The target was a bacterial DUF465 domain-containing protein.

Target sequence: MSGGISVMRKVAATFRTPFQGGPRMADSEPLIERLAAENHEFRKLREEHKKYEEELAGLNTRGFLTTDQQWRVSELKKLKLIAKDRMEAIMRQARAGAHA

Starting minibinder sequence: MSLSLSERIRRILDFLEFKEYIESRLEDLKERAESGSEEDAEELEERYDERMETLEDYFKSTIEFLLKEQ

A model of the two together, with the target as the first chain:
Amino acid sequence: MSGGISVMRKVAATFRTPFQGGPRMADSEPLIERLAAENHEFRKLREEHKKYEEELAGLNTRGFLTTDQQWRVSELKKLKLIAKDRMEAIMRQARAGAHA
Amino acid sequence: MSLSLSERIRRILDFLEFKEYIESRLEDLKERAESGSEEDAEELEERYDERMETLEDYFKSTIEFLLKEQ
Repeated sequence: MSGGISVMRKVAATFRTPFQGGPRMADSEPLIERLAAENHEFRKLREEHKKYEEELAGLNTRGFLTTDQQWRVSELKKLKLIAKDRMEAIMRQARAGAHA
Repeated sequence: MSLSLSERIRRILDFLEFKEYIESRLEDLKERAESGSEEDAEELEERYDERMETLEDYFKSTIEFLLKEQ
């Protein structure tokens, strides 16, 4: 029963546009380095994201996790996602400001 | 030691706040994809899927923690 994943792919497919030349996070390294140098909030988010990644990696190297540790993994994924979203929003604003 | 009622309520409220956050982000992603945004459609799709998976995992973990704390 994989209907849920199949539905999600259909919904995601509707997001495609005729033009797809926008930058990806990995392709934006020069902007990332500039923001890390110039924007305090972006620096803080980058540091938090790195801390979450490191803690998550430490938990993933264990062969067995307690229930509390399993919950912590979910919590870290949430926090990492939020930090990534906020960094992406800052990048979008920086790009929009350059075009204004 | 089992979680207090206050702690259980806090965790439920935390989940509901995250759910509202995710719903807002999914709507934003949908609008960006439909408006002819400069962003890569495949990347927007990946972000959408990641958010759905993270919310589902967080819901399951919240329920499991509340039901099996002891």

All structures and effects on binding described here were computed predictions, presumably reasonable but never measured.

Under the binder substitution R47H, predicted affinity for the target held about steady. R47, in the binder's second helix, had rested against target E88 and formed a salt bridge with it. The shorter, mostly neutral histidine hardly reached E88, but the binder repositioned and its R25 met target D85, which may have offset the loss. The starting design remained the current lead.

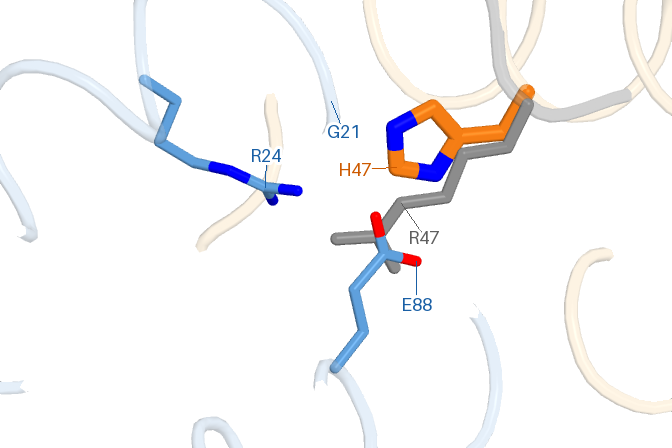
R47H near target G21, R24 and E88, with the old binder overlaid on the new pose, the old side chain gray, the new one orange and target residues blue. Here and below, any dashes link polar atoms that lie close in one sampled model; the text goes by what most predictions agree on, which may be fewer bonds.

The next variant carried D40S, which made no clear difference to predicted binding. D40, in a binder loop, had only grazed target Q20 and R24, and serine made no lasting contact as the binder shifted. The aspartate had probably contributed little, and the substitution was not kept.

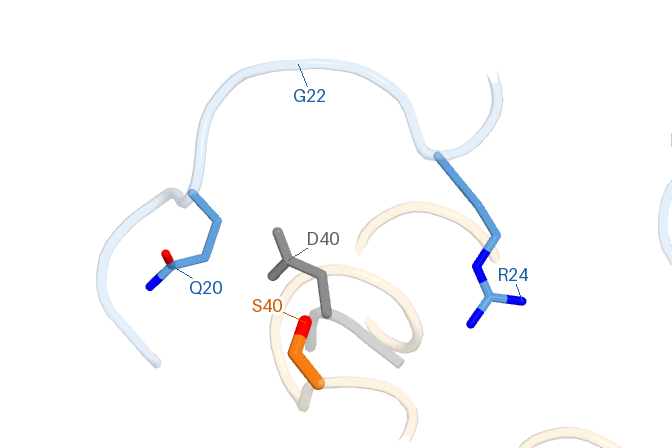
Binder D40S beside target Q20, G22 and R24.

Taken on its own, R47K appeared to favor binding in the prediction. The binder moved, and its lysine kept the salt bridge to target E88 without arginine's close packing. Since histidine had lost that bridge and brought no gain, a slimmer side chain that stayed positive may have suited the site best. This variant became the current lead.

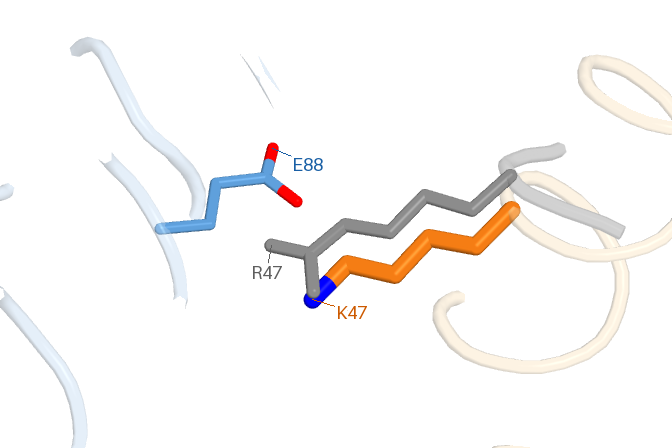
Binder R47K beside target E88.

Relative to the current lead, F18W with R51F was predicted to disfavor complex formation. Binder W18 lay against target K78 and I82, as phenylalanine had. Binder F51 touched target L81 and D85 but could not replace arginine's salt bridges to D85 and E88.

In the altered pose, binder R11 and K47 gained bridges to target D68 and D85, respectively. However, binder Y21 and F65 lost their packing against target D85 and W71, and binder Y58 lost its hydrogen bond to target K78. A nonpolar ring beside a carboxylate was a plausible cost, as was the extra bulk of tryptophan, but the effects could not be separated. Both substitutions were dropped.

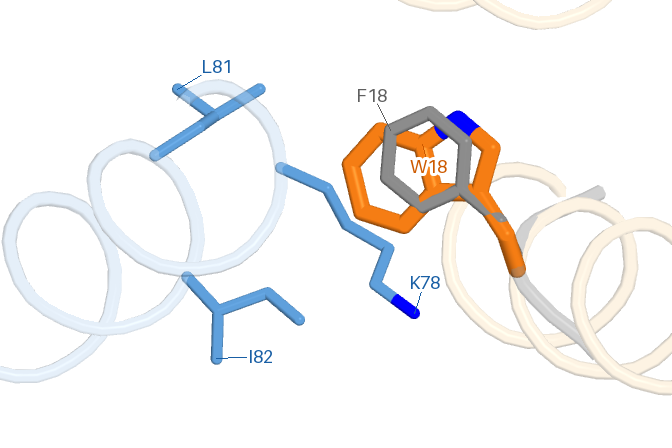
Binder F18W with target K78, L81 and I82, the old binder overlaid on the new pose.

Under L29H and E50A together, predicted affinity fell sharply. Binder position 29 had no consistent target partner before or after, while alanine removed binder E50's packing against target L81 and its salt bridge to K84. The binder also shifted, and its D28 and R51 lost their bridges to target R92 and E88. The lost E50 contacts were the visible suspects, but a paired change could not assign blame. The current lead stood.

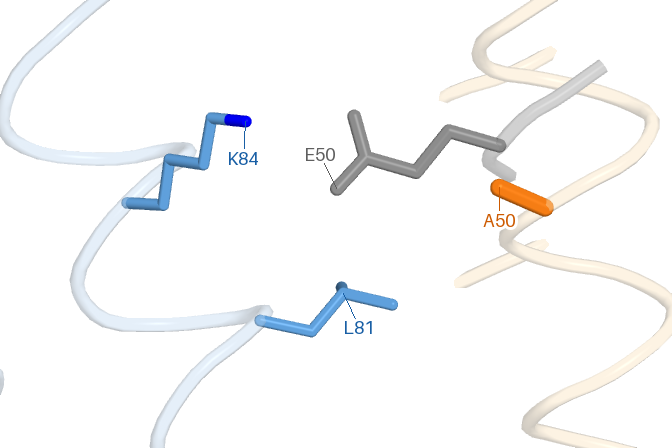
Binder E50A beside target L81 and K84.

Next came D14S, which left predicted binding essentially unchanged. In the binder's first helix, the aspartate's salt bridge to target K78 gave way to a serine hydrogen bond with the same lysine. A neutral polar partner apparently served about as well as a charged one. The current lead kept D14.

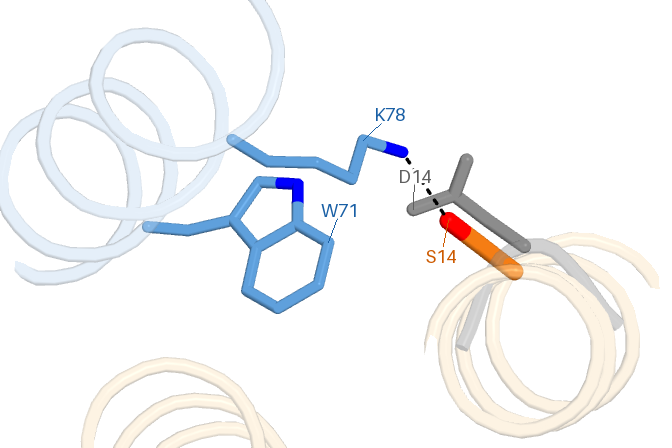
Binder D14S with target W71 and K78.

Taken together, M1K and R11Y appeared binding-neutral in the prediction. Binder residue 1 had no stable target contact in either form, and Y11 leaned on target W71 as R11 had. Both arginine and tyrosine offer a flat group that can lie against tryptophan, which may explain the tolerance. Neither substitution was carried forward.

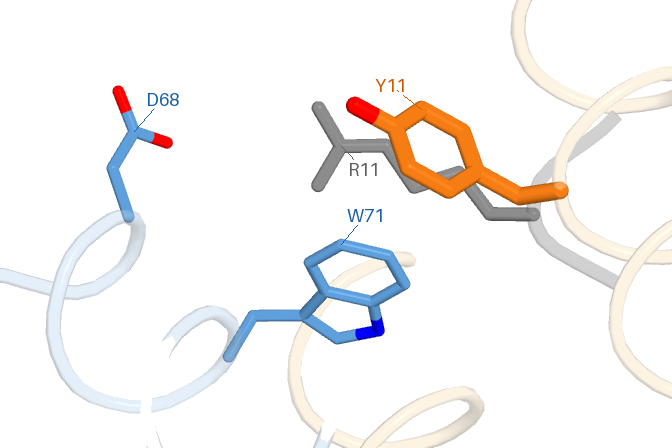
Binder R11Y with target D68 and W71.

Relative to the current lead, E56Q seemed to leave modelled complex formation unaffected. Neither glutamate nor glutamine at this position in the binder's second helix engaged the target, so removing the charge broke no pairing across the interface. The substitution was set aside.

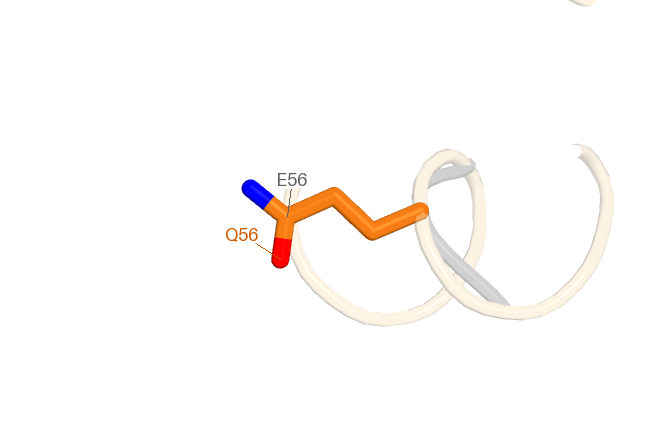
Binder E56Q, with the old binder overlaid on the new pose and no target residue close enough to draw.

Under L29K, predicted affinity dropped steeply. L29, in the binder's first helix, had no regular target contact, whereas lysine brought a positive charge near target R92. As the binder moved, its I22 gained packing against target L81 while its E50 lost it, and binder E43 and K47 approached the like charges of target E88 and K84. The bridges from binder D28 and R51 to target R92 and E88 broke again.

Repulsion from target R92 would not readily explain the earlier variant containing L29H. An inference that fit both was that leucine supported the binder's own helical packing, and so positioned other residues for binding. The current lead retained L29.

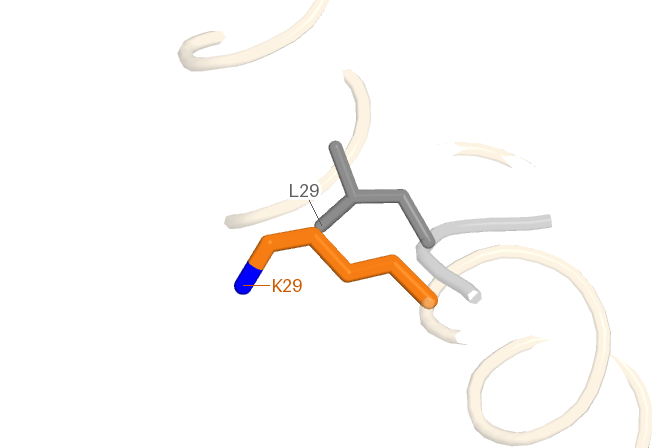
Binder L29K, with the old binder superimposed on the new pose and no target residue near enough to show.

The variant that followed carried R51H, and it was predicted to help binding. Arginine in the binder's second helix had lain against target L81 and bridged to D85 and E88. Histidine kept the L81 contact, fitted against D85 and hydrogen-bonded to it, although binder F18 and Y21 lost packing against target I82 and D85. A compact polar ring may have suited this mixed surface, offering a hydrogen bond that the earlier phenylalanine could not. R51H joined R47K in the current lead.

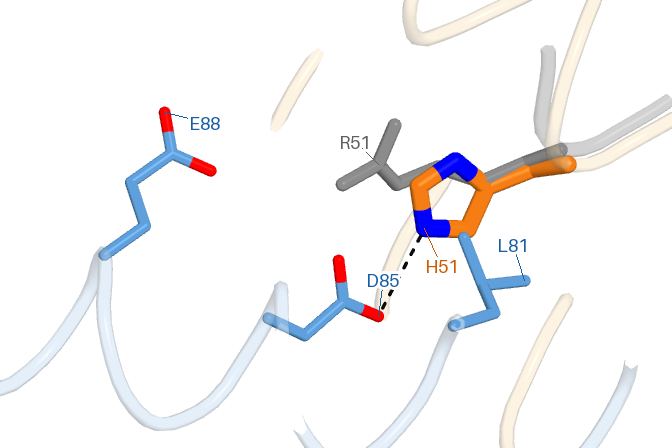
Binder R51H with target L81, D85 and E88.

Taken as a pair, E45Q and F65L appeared to favor binding in the model. Both lay in the binder's second helix. E45 had only skimmed target A12 and R16, while Q45 settled against target A12 and F15. Binder F65 had no persistent contact by this stage, while L65 nestled against target T67, D68 and W71. Binder F18, T54 and Y58 also gained packing against target I82, K78 and E75, respectively.

A neutral amide may have been easier to place on a nonpolar patch, and leucine may have fitted where a rigid ring did not, but neither could be credited alone. Both entered the current lead.

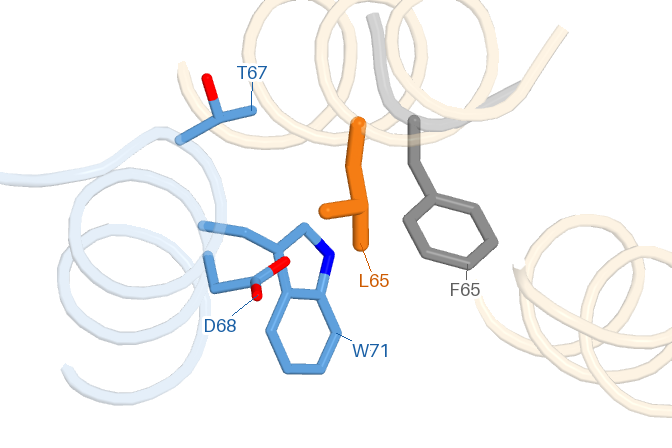
Binder F65L with target T67, D68 and W71.

Relative to this new lead, E34L seemed to leave predicted complex formation as it was. The binder's placement changed, but this first-helix position held no target contact with either side chain. The added hydrophobic surface apparently found nothing on the target to cover, and it was not kept.

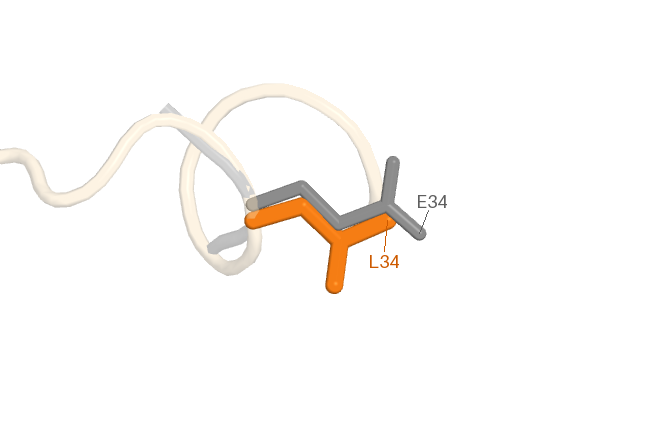
Binder E34L, with the old binder overlaid on the new pose and no target residue within drawing range.

Under E43Y and D57L, computed affinity stayed about level. In the binder's second helix, E43 had just brushed target R24, whereas Y43 lay against target F19 and hydrogen-bonded to E88. Binder L57 turned aspartate's marginal contact with target S74 and K77 into closer packing. Meanwhile, target D85 gained a bridge to binder K47 but lost its bridge and packing with binder R25. Gains and losses may have cancelled, and the current lead was unchanged.

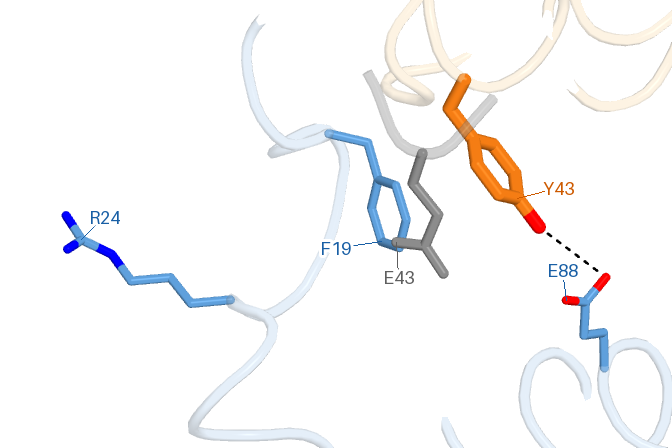
Binder E43Y with target F19, R24 and E88.

Then came E50K, a charge reversal that did not appreciably change predicted binding. Binder E50 had rested on target L81 and paired with K84, while lysine only grazed L81. Binder R25 also let go of target D85. The contacts did not explain why these losses were tolerated, but the result suggested that E50 was dispensable here and cast further suspicion on L29H in the earlier pair. E50K was not adopted.

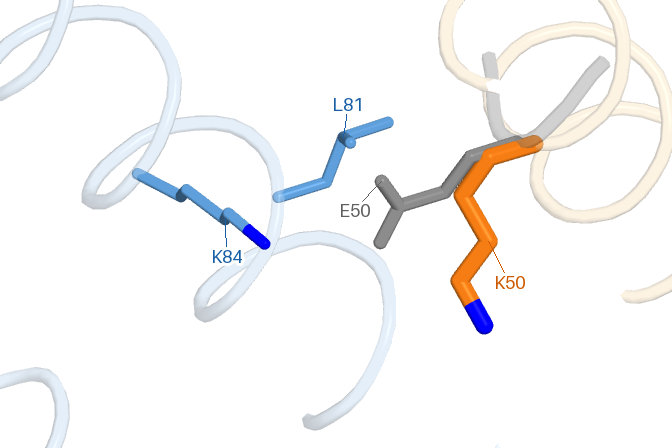
Binder E50K beside target L81 and K84.

Taken on its own, D49E appeared neutral for predicted binding. This second-helix position of the binder kept its charge and still lacked a regular target partner. The binder moved and its T54 lost packing against target K78, evidently at little cost. The current lead kept D49.

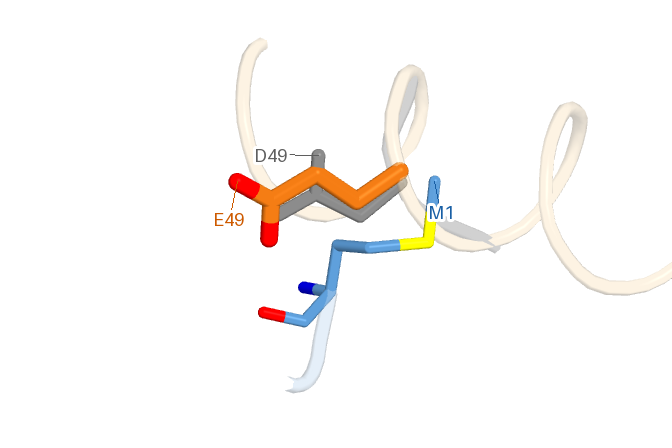
Binder D49E with target M1, the old binder overlaid on the new pose.

Relative to the current lead, F18V with E50D seemed to disfavor modelled complex formation. Binder V18 still touched target K78 but no longer reached I82. Binder D50 lost the bridge to target K84 and scarcely met L81. Although binder K47 gained packing against target E88, target K78 lost its bridge to binder D14 and its hydrogen bond to binder Y58, and target W71 lost its hydrogen bond to binder T62.

Because position 50 had tolerated lysine, removing the F18 ring was the likelier cause, though no variant isolated it. Both substitutions were discarded.

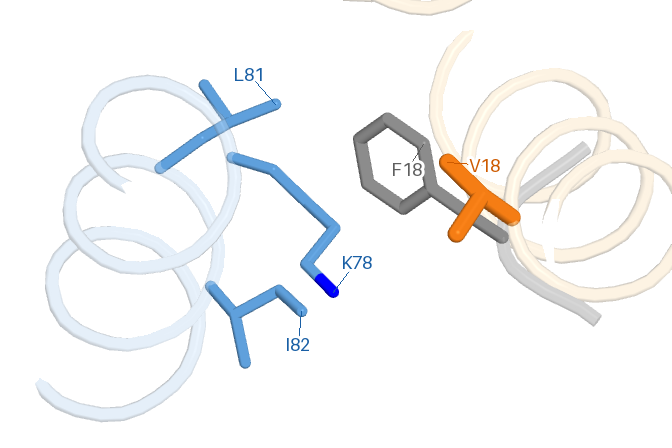
Binder F18V with target K78, L81 and I82.

Under E64Q, predicted affinity held roughly steady. Near the end of the binder's second helix, both side chains made only glancing contact with target T67 and Q70, so the charge probably mattered little. Binder R25 lost its packing against target D85 without an evident penalty. The current lead stayed in place.

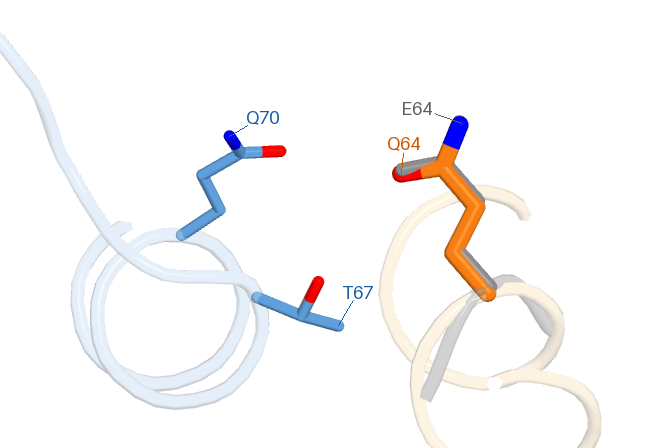
Binder E64Q with target T67 and Q70, the old binder overlaid on the new pose.

D40S came up again, now in the updated lead, and it left predicted binding about the same. This time binder D40 had been lying against target R24. Serine gave up that contact, the binder shifted, and its R25 lost both packing and the salt bridge with target D85. These interactions appeared expendable, and the substitution was not retained.

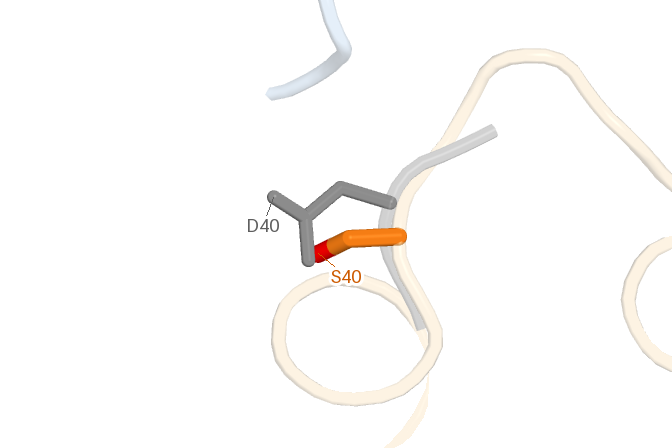
Binder D40S, with the old binder superimposed on the new pose and no target residue close enough to draw.

The best design overall carried E45Q, R47K, R51H and F65L. It was predicted to bind far better than the starting design, and its interface was modelled with confidence.

Final binder sequence: MSLSLSERIRRILDFLEFKEYIESRLEDLKERAESGSEEDAEELQEKYDEHMETLEDYFKSTIELLLKEQ

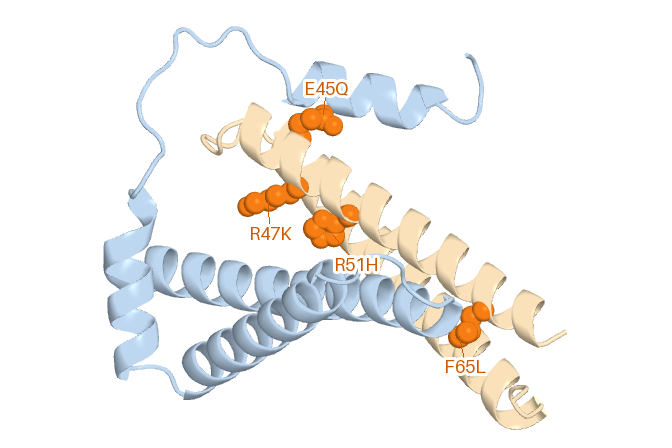
The whole final complex, with the target pale blue, the binder pale orange and the side chains that differ from the start shown as orange spheres.

The predictions favored a binder that covered the target helix from T67 to R92 with a mix of packing and polar contacts. At one end, binder R11, Y58, S61, T62 and L65 surrounded target W71, with tyrosine also tolerated at position 11. In the middle, binder F18, T54 and Y58 enclosed target K78, whose charge was met by either aspartate or serine at binder position 14. Farther along, the preferred binder residues were a compact polar ring, H51, against target L81 and D85, and a slender cation, K47, opposite target E88, while binder Y21 touched target I82 and hydrogen-bonded to D85. Binder A33, L44, Q45 and Y48 covered a separate patch around target F15, although neutral Q45 and aliphatic L65 were favored only as a pair.

The predictions argued most strongly against polar or charged replacements for binder L29, even though that leucine made no lasting target contact. More tentatively, since the evidence came from paired substitutions, they disfavored enlarging or shrinking binder F18 and placing a purely nonpolar ring at binder position 51. Changes at binder positions 34, 40, 49, 56 and 64 offered no clear predicted gain.